Reading the interface between a minibinder and an SH3 domain-containing protein

The starting design was a helical minibinder of 70 residues, which lay with its second, third and fourth helices against a loop-rich face of an SH3 domain-containing protein.

Target sequence: MKIRNNIVRALAASAFGLTLTAAGIATAGTATAASLPKACKGNVWVEPQKQVADTAVNLRSGPGTKYTSKGILYKNTRFSEYCTNWNYNWGYGKVASGPNKGKWGWVSTFHLHY

Starting binder sequence: SEFEKEAKEEFEKLMKKYKNMEFKDVEEFKEAVRTDKEFHKFDEEYYDNLPEEMQEEFEEAFEKLKKKIQ

Computed backbone of the complex, before any changes:
Amino acid sequence: MKIRNNIVRALAASAFGLTLTAAGIATAGTATAASLPKACKGNVWVEPQKQVADTAVNLRSGPGTKYTSKGILYKNTRFSEYCTNWNYNWGYGKVASGPNKGKWGWVSTFHLHY
Amino acid sequence: SEFEKEAKEEFEKLMKKYKNMEFKDVEEFKEAVRTDKEFHKFDEEYYDNLPEEMQEEFEEAFEKLKKKIQ
Repeated sequence: MKIRNNIVRALAASAFGLTLTAAGIATAGTATAASLPKACKGNVWVEPQKQVADTAVNLRSGPGTKYTSKGILYKNTRFSEYCTNWNYNWGYGKVASGPNKGKWGWVSTFHLHY
Repeated sequence: SEFEKEAKEEFEKLMKKYKNMEFKDVEEFKEAVRTDKEFHKFDEEYYDNLPEEMQEEFEEAFEKLKKKIQ
């Protein structure tokens, strides 16, 4: 029961060093300097997976409905997914369009599509 | 507790479902899980409200299942 973090490390977190943050004058290294959340225990991608919301969904502070909403992604909002939680049901990433563009957070992957 | 017993029963039902399916590779398995409405409901109704020790137990069991597919 004590091997939880090994799964994330077996995926070699991000593989990677690539995501940029736009906060300040972010360079290519800013994406690599920004640690992904510890809950990123499932998939971690070198290139963010470009997703689209198929309904209105909350952008949450953590991977679960108990976490505070930071805003709403409306249908057809683009979302750049960088990693998932352990069972792939929550994706962490950056909002790429709409009113919440630029915000980071967790979205249920059930409502995300390529 | 009764809640924890229910959670374990529901989780085992999910794992049994996947054990009875055949996947070509781990990526097909990941996609099946990602789109599984029942697994999403399990997270909301049970997993998120469990003690960390039980959460870890479920994560370990899920990883063992994934390794059998690889």

The binder's Val33, Phe39, Tyr47 and Phe62 gathered around the target loop carrying Trp86, Asn87 and Tyr88, with polar contacts alongside. Nothing was measured in a laboratory: every structure and outcome here was computed. Each candidate was made from the best design so far, called the template.

R34W with H40T was predicted to impair binding. Arg34 had made a salt bridge to target Glu81, and His40 a hydrogen bond to target Asn89. Tryptophan lacks the charge and threonine has less reach, so either could have been responsible. The candidate could not be placed reliably.

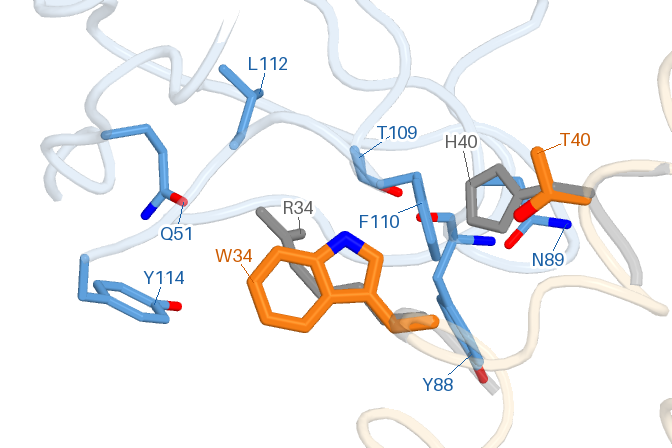
R34W and H40T overlaid on the template's pose, with old side chains gray, new ones orange, and target residues including Gln51, Asn89 and Phe110 blue. In every panel, a dashed line is a polar contact in that particular model; only those that persist from model to model count as bonds in the text.

Due to K30L and Q55R, the predicted interaction was undermined. Lys30 had hydrogen-bonded to target Asn43, which a leucine side chain cannot do. Gln55 had no lasting contact, making position 30 the likelier cause, although the new arrangement was uncertain.

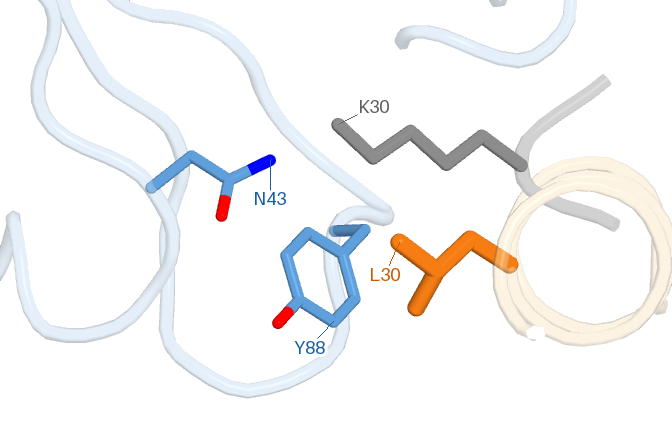
K30L beside target Asn43 and Tyr88.

R34Y with E44Q was evaluated for binding, and the prediction was strongly unfavorable. No dependable pose emerged. Tyrosine could not reproduce the salt bridge of Arg34, while glutamine neutralized a side chain that had rested on target Thr65.

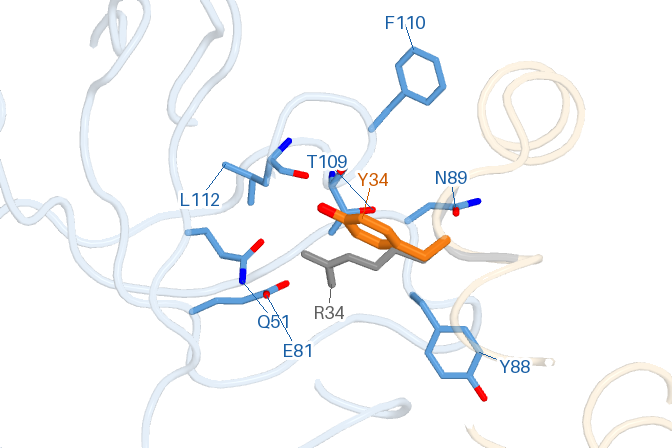
R34Y overlaid on the template's pose, near target Gln51, Glu81 and Thr109.

R34I with F39T was flagged for a large predicted affinity loss, with the binder's position unresolved. Besides losing the charge of Arg34, it gave up a ring that had covered target Trp86 and Asn87, a surface probably too broad for threonine.

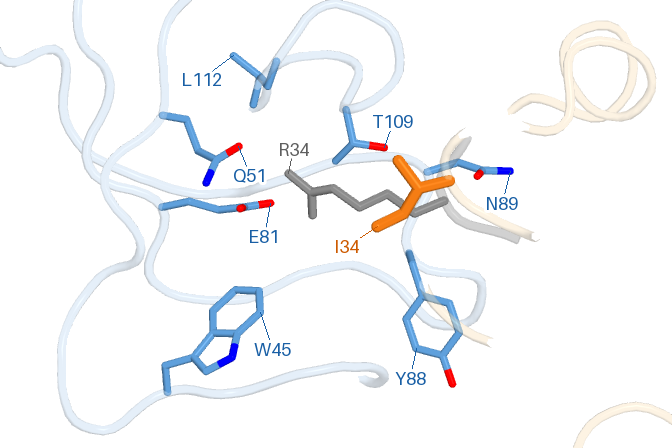
R34I overlaid on the template's pose, near target Gln51, Glu81 and Tyr88.

F39N with E53Q was expected to weaken binding severely. No trustworthy complex was obtained, but Glu53 had made no steady contact, so suspicion fell on exchanging the aromatic Phe39 for a small amide.

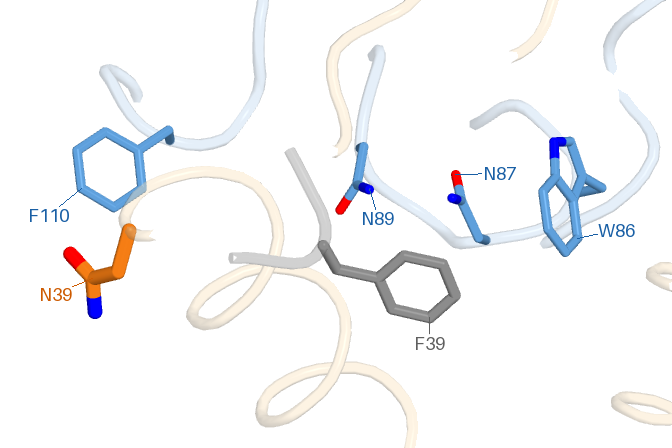
F39N overlaid on the template's pose, near target Trp86 and Asn87.

With E59D and E60Y, the modelled interaction was badly undermined and its geometry unclear. Glu59 had formed a salt bridge with target Lys41 and leaned on target Trp86. Aspartate may have been too short for both, though a bulky tyrosine at the previously unengaged position 60 could also have interfered.

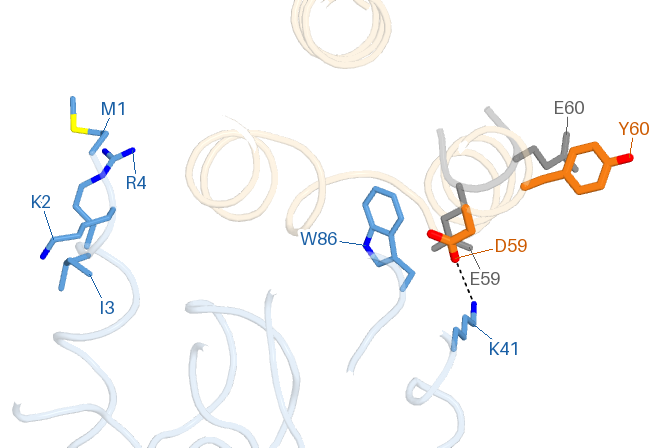
E59D and E60Y with target Lys41, Trp86 and Met1 through Arg4.

For R34L with H40Y, the computed verdict on binding was strongly unfavorable. Leucine could not keep the polar bonds from Arg34 to target Gln51 and Glu81, and tyrosine may have crowded the place of His40 against target Asn89 and Phe110. The structure was too uncertain to tell.

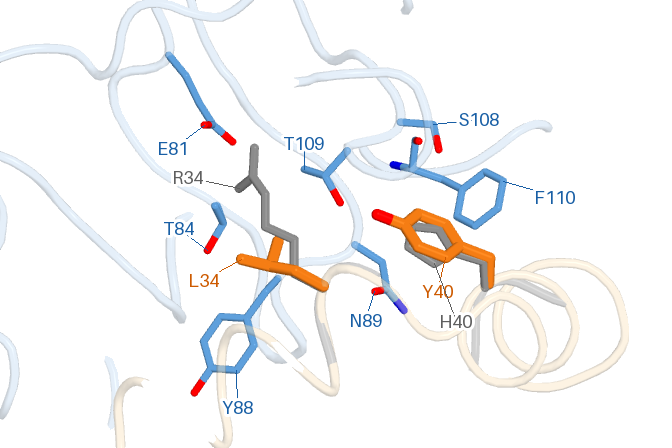
R34L and H40Y overlaid on the template's pose, near target Glu81, Asn89 and Phe110.

D43Q with D48N was flagged for a large predicted affinity gain. Asp43 had hydrogen-bonded to target Asn87 and Asn89, and Asp48 had met target Lys66. The binder now shifted: both new amides bonded to the backbone of target Pro63, and Gln43 also to target Trp86. Unlike carboxylates, amides can donate hydrogen bonds to a backbone carbonyl, which may explain the pair's advantage. Binder Phe42 settled on Trp86, while Arg34 exchanged its bond to target Gln51 for one to the backbone of target Thr109. This candidate became the template.

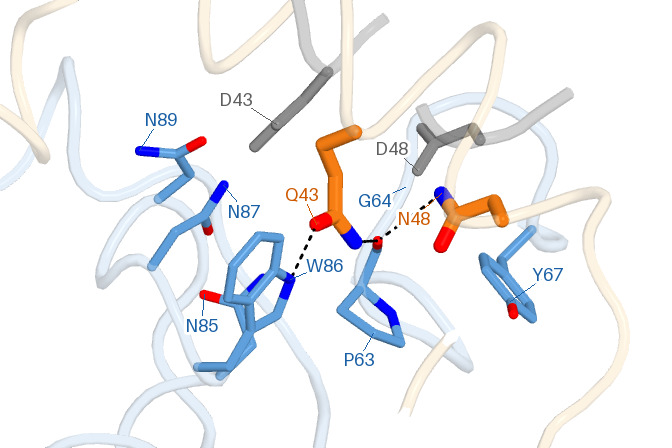
D43Q and D48N with target Pro63, Trp86, Asn87 and Asn89.

D36L with F62L was predicted to impair binding greatly, and left no credible pose. Asp36 had only grazed target Phe110, whereas Phe62 had lain against target Trp86 and Tyr88. Leucine, though hydrophobic, may have matched those rings poorly.

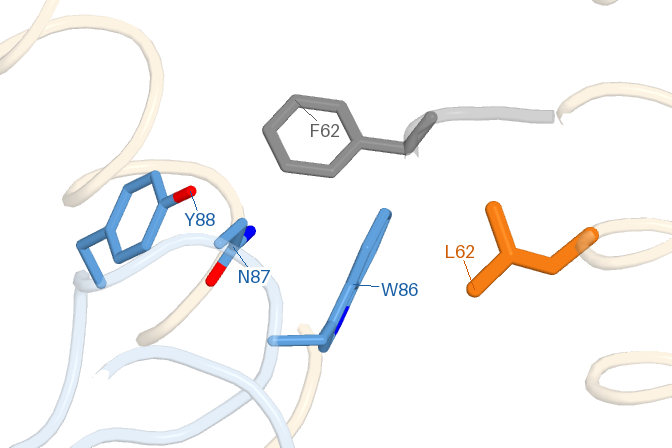
F62L overlaid on the template's pose, near target Trp86, Asn87 and Tyr88.

Owing to K30R and F39D, the predicted interaction weakened. Arg30 stayed on target Tyr88 but lacked lysine's bond to target Asn43. Asp39 gained hydrogen bonds to target Asn87 and Asn89 but lost the packing on target Trp86. The new bonds apparently did not repay those losses.

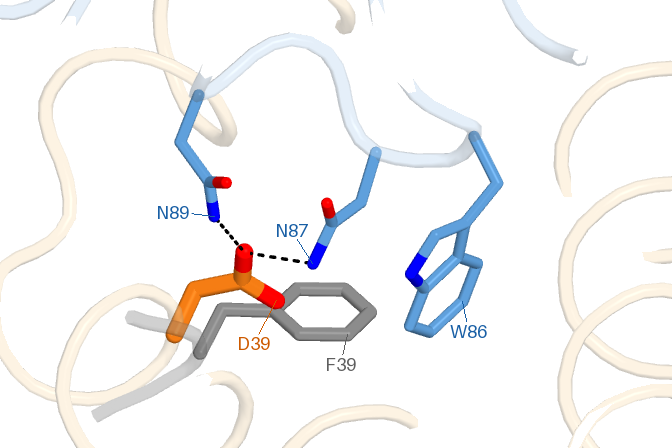
F39D beside target Trp86, Asn87 and Asn89.

F42D with E56S was assessed, and the binding prediction was very unfavorable. Glu56 had no regular partner, but Phe42 had rested on target Trp86. Putting a charge against that ring was the more plausible cause, though the new contacts could not be established.

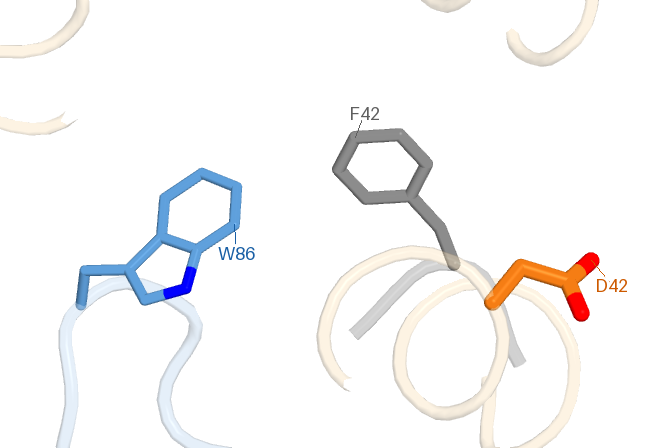
F42D overlaid on the template's pose, near target Trp86.

The flag on K37R with E44N was a predicted affinity gain. Arg37 lay against target Phe110, which lysine had only brushed. Asn44 gave up glutamate's hydrogen bonds to target Thr65, still touched that residue, and bonded to target Trp90. Arginine's flat end suits an aromatic face, and the shorter amide may have fitted better, but their contributions were not separated. Both entered the template.

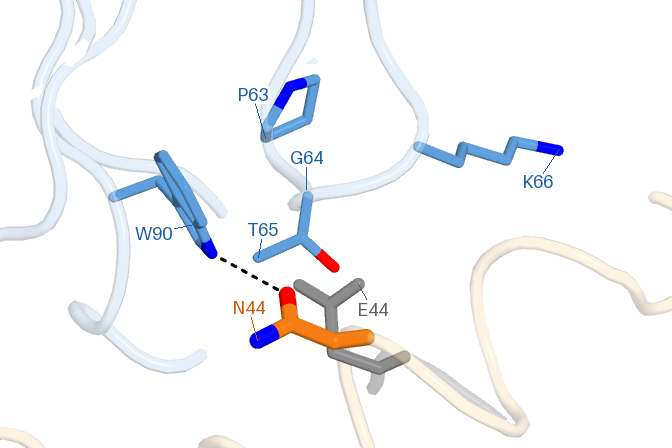
E44N with target Gly64, Thr65 and Trp90.

V33I with N44L was expected to damage binding severely, leaving the placement in doubt. Val33 had sat against target Asn87 and Tyr88, perhaps without room for another carbon, and leucine could not keep the bond from Asn44 to target Trp90.

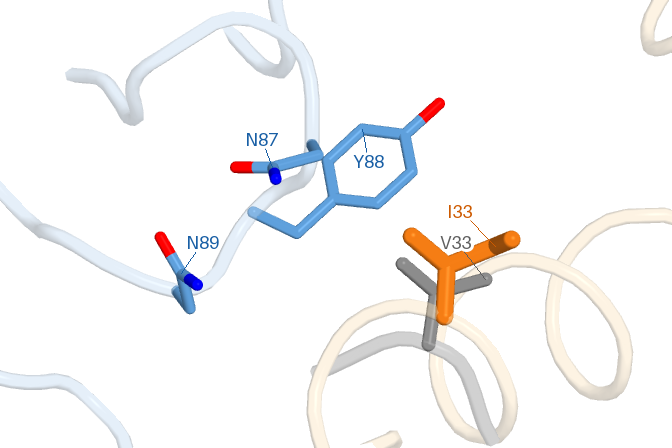
V33I beside target Asn87, Tyr88 and Asn89.

Due to K30L and F62G, the computed interaction was greatly undermined. No convincing complex emerged. Leucine again removed the amine that bonded to target Asn43, and glycine removed the whole ring facing target Trp86, Asn87 and Tyr88, possibly loosening the fourth helix too.

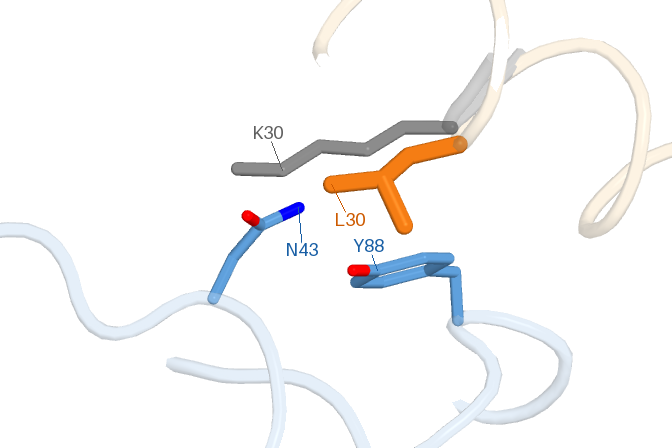
K30L overlaid on the template's pose, near target Asn43 and Tyr88.

V33L with Q43K was evaluated, and the expected effect on binding was highly unfavorable. Gln43 had linked target Pro63, Asn85 and Trp86, and lysine cannot both donate and accept hydrogen bonds as an amide does. Leucine may also have crowded position 33, but the pose was too doubtful to say.

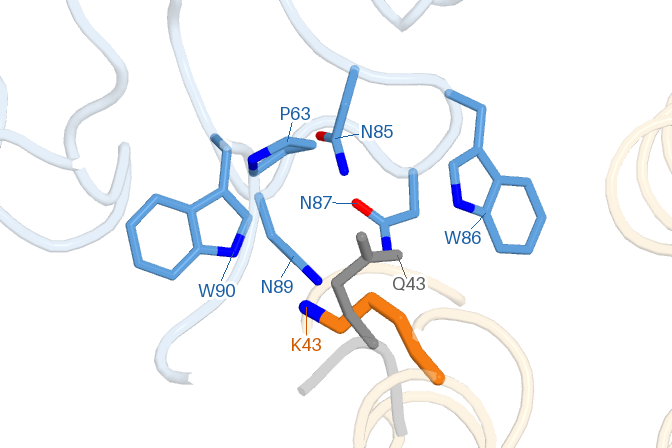
Q43K with target Pro63, Asn85 and Trp86.

E52Q with F62W drew a flag for a large predicted affinity loss. Gln52 lost glutamate's salt bridge to target Lys38, and Trp62 kept target Trp86 but not Asn87 or Tyr88. Either the missing charge or the oversized ring could have outweighed contacts gained elsewhere, such as binder His40 on target Trp90.

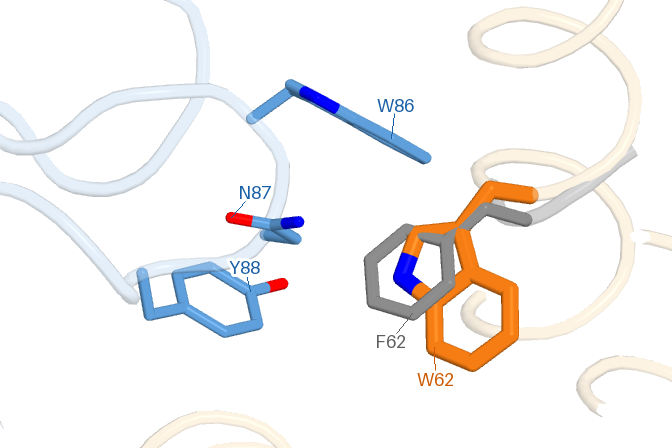
F62W beside target Trp86, Asn87 and Tyr88.

V33S with N49Y was predicted to improve binding. Ser33 traded valine's packing for a hydrogen bond to the backbone of target Asn87, suggesting that a small hydroxyl suited this spot. Tyr49 lay against target Lys66, to which asparagine had hydrogen-bonded. The binder's own Lys66 gained a bond to target Tyr88, while Phe42 left target Trp86. Neither replacement could be credited alone, and both were kept.

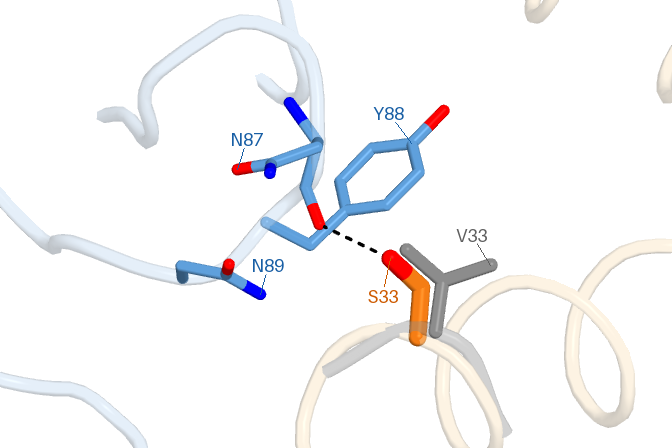
V33S beside target Asn87, Tyr88 and Asn89.

That candidate was the best overall. Carrying V33S, K37R, D43Q, E44N, D48N and N49Y, it had a confidently modelled interface and was predicted to bind far better than the start.

Final binder sequence: SEFEKEAKEEFEKLMKKYKNMEFKDVEEFKEASRTDREFHKFQNEYYNYLPEEMQEEFEEAFEKLKKKIQ

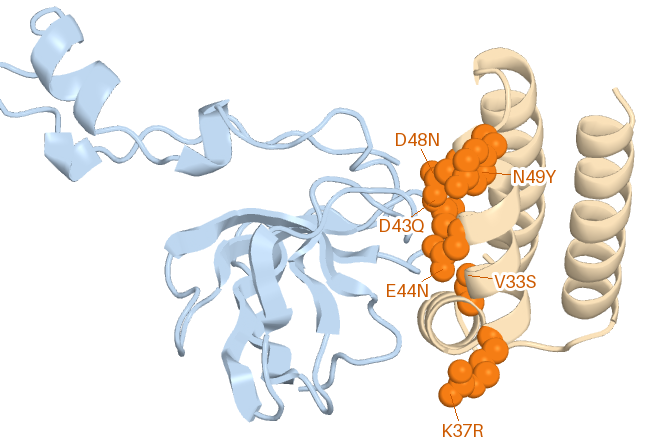
The final complex, with the target pale blue, the binder pale orange and side chains that differ from the start as orange spheres.

Because replacements always came in pairs, the lessons for single positions remained inferences. The predictions favored phenylalanine at binder positions 39 and 62, against the target loop from Trp86 to Tyr88. They favored neutral amides over acids at 43, 44 and 48, within reach of the target's Pro63 backbone, Trp86 and Trp90, along with a small hydroxyl at 33, arginine at 37 and tyrosine at 49. Binder Lys30, Arg34, His40 and Glu59 supplied the surrounding polar contacts, and every candidate that altered one fared worse. The changes to avoid, by these predictions, were removing or resizing the rings around target Trp86, enlarging position 33, and putting hydrophobic side chains at 30, 34 or 44.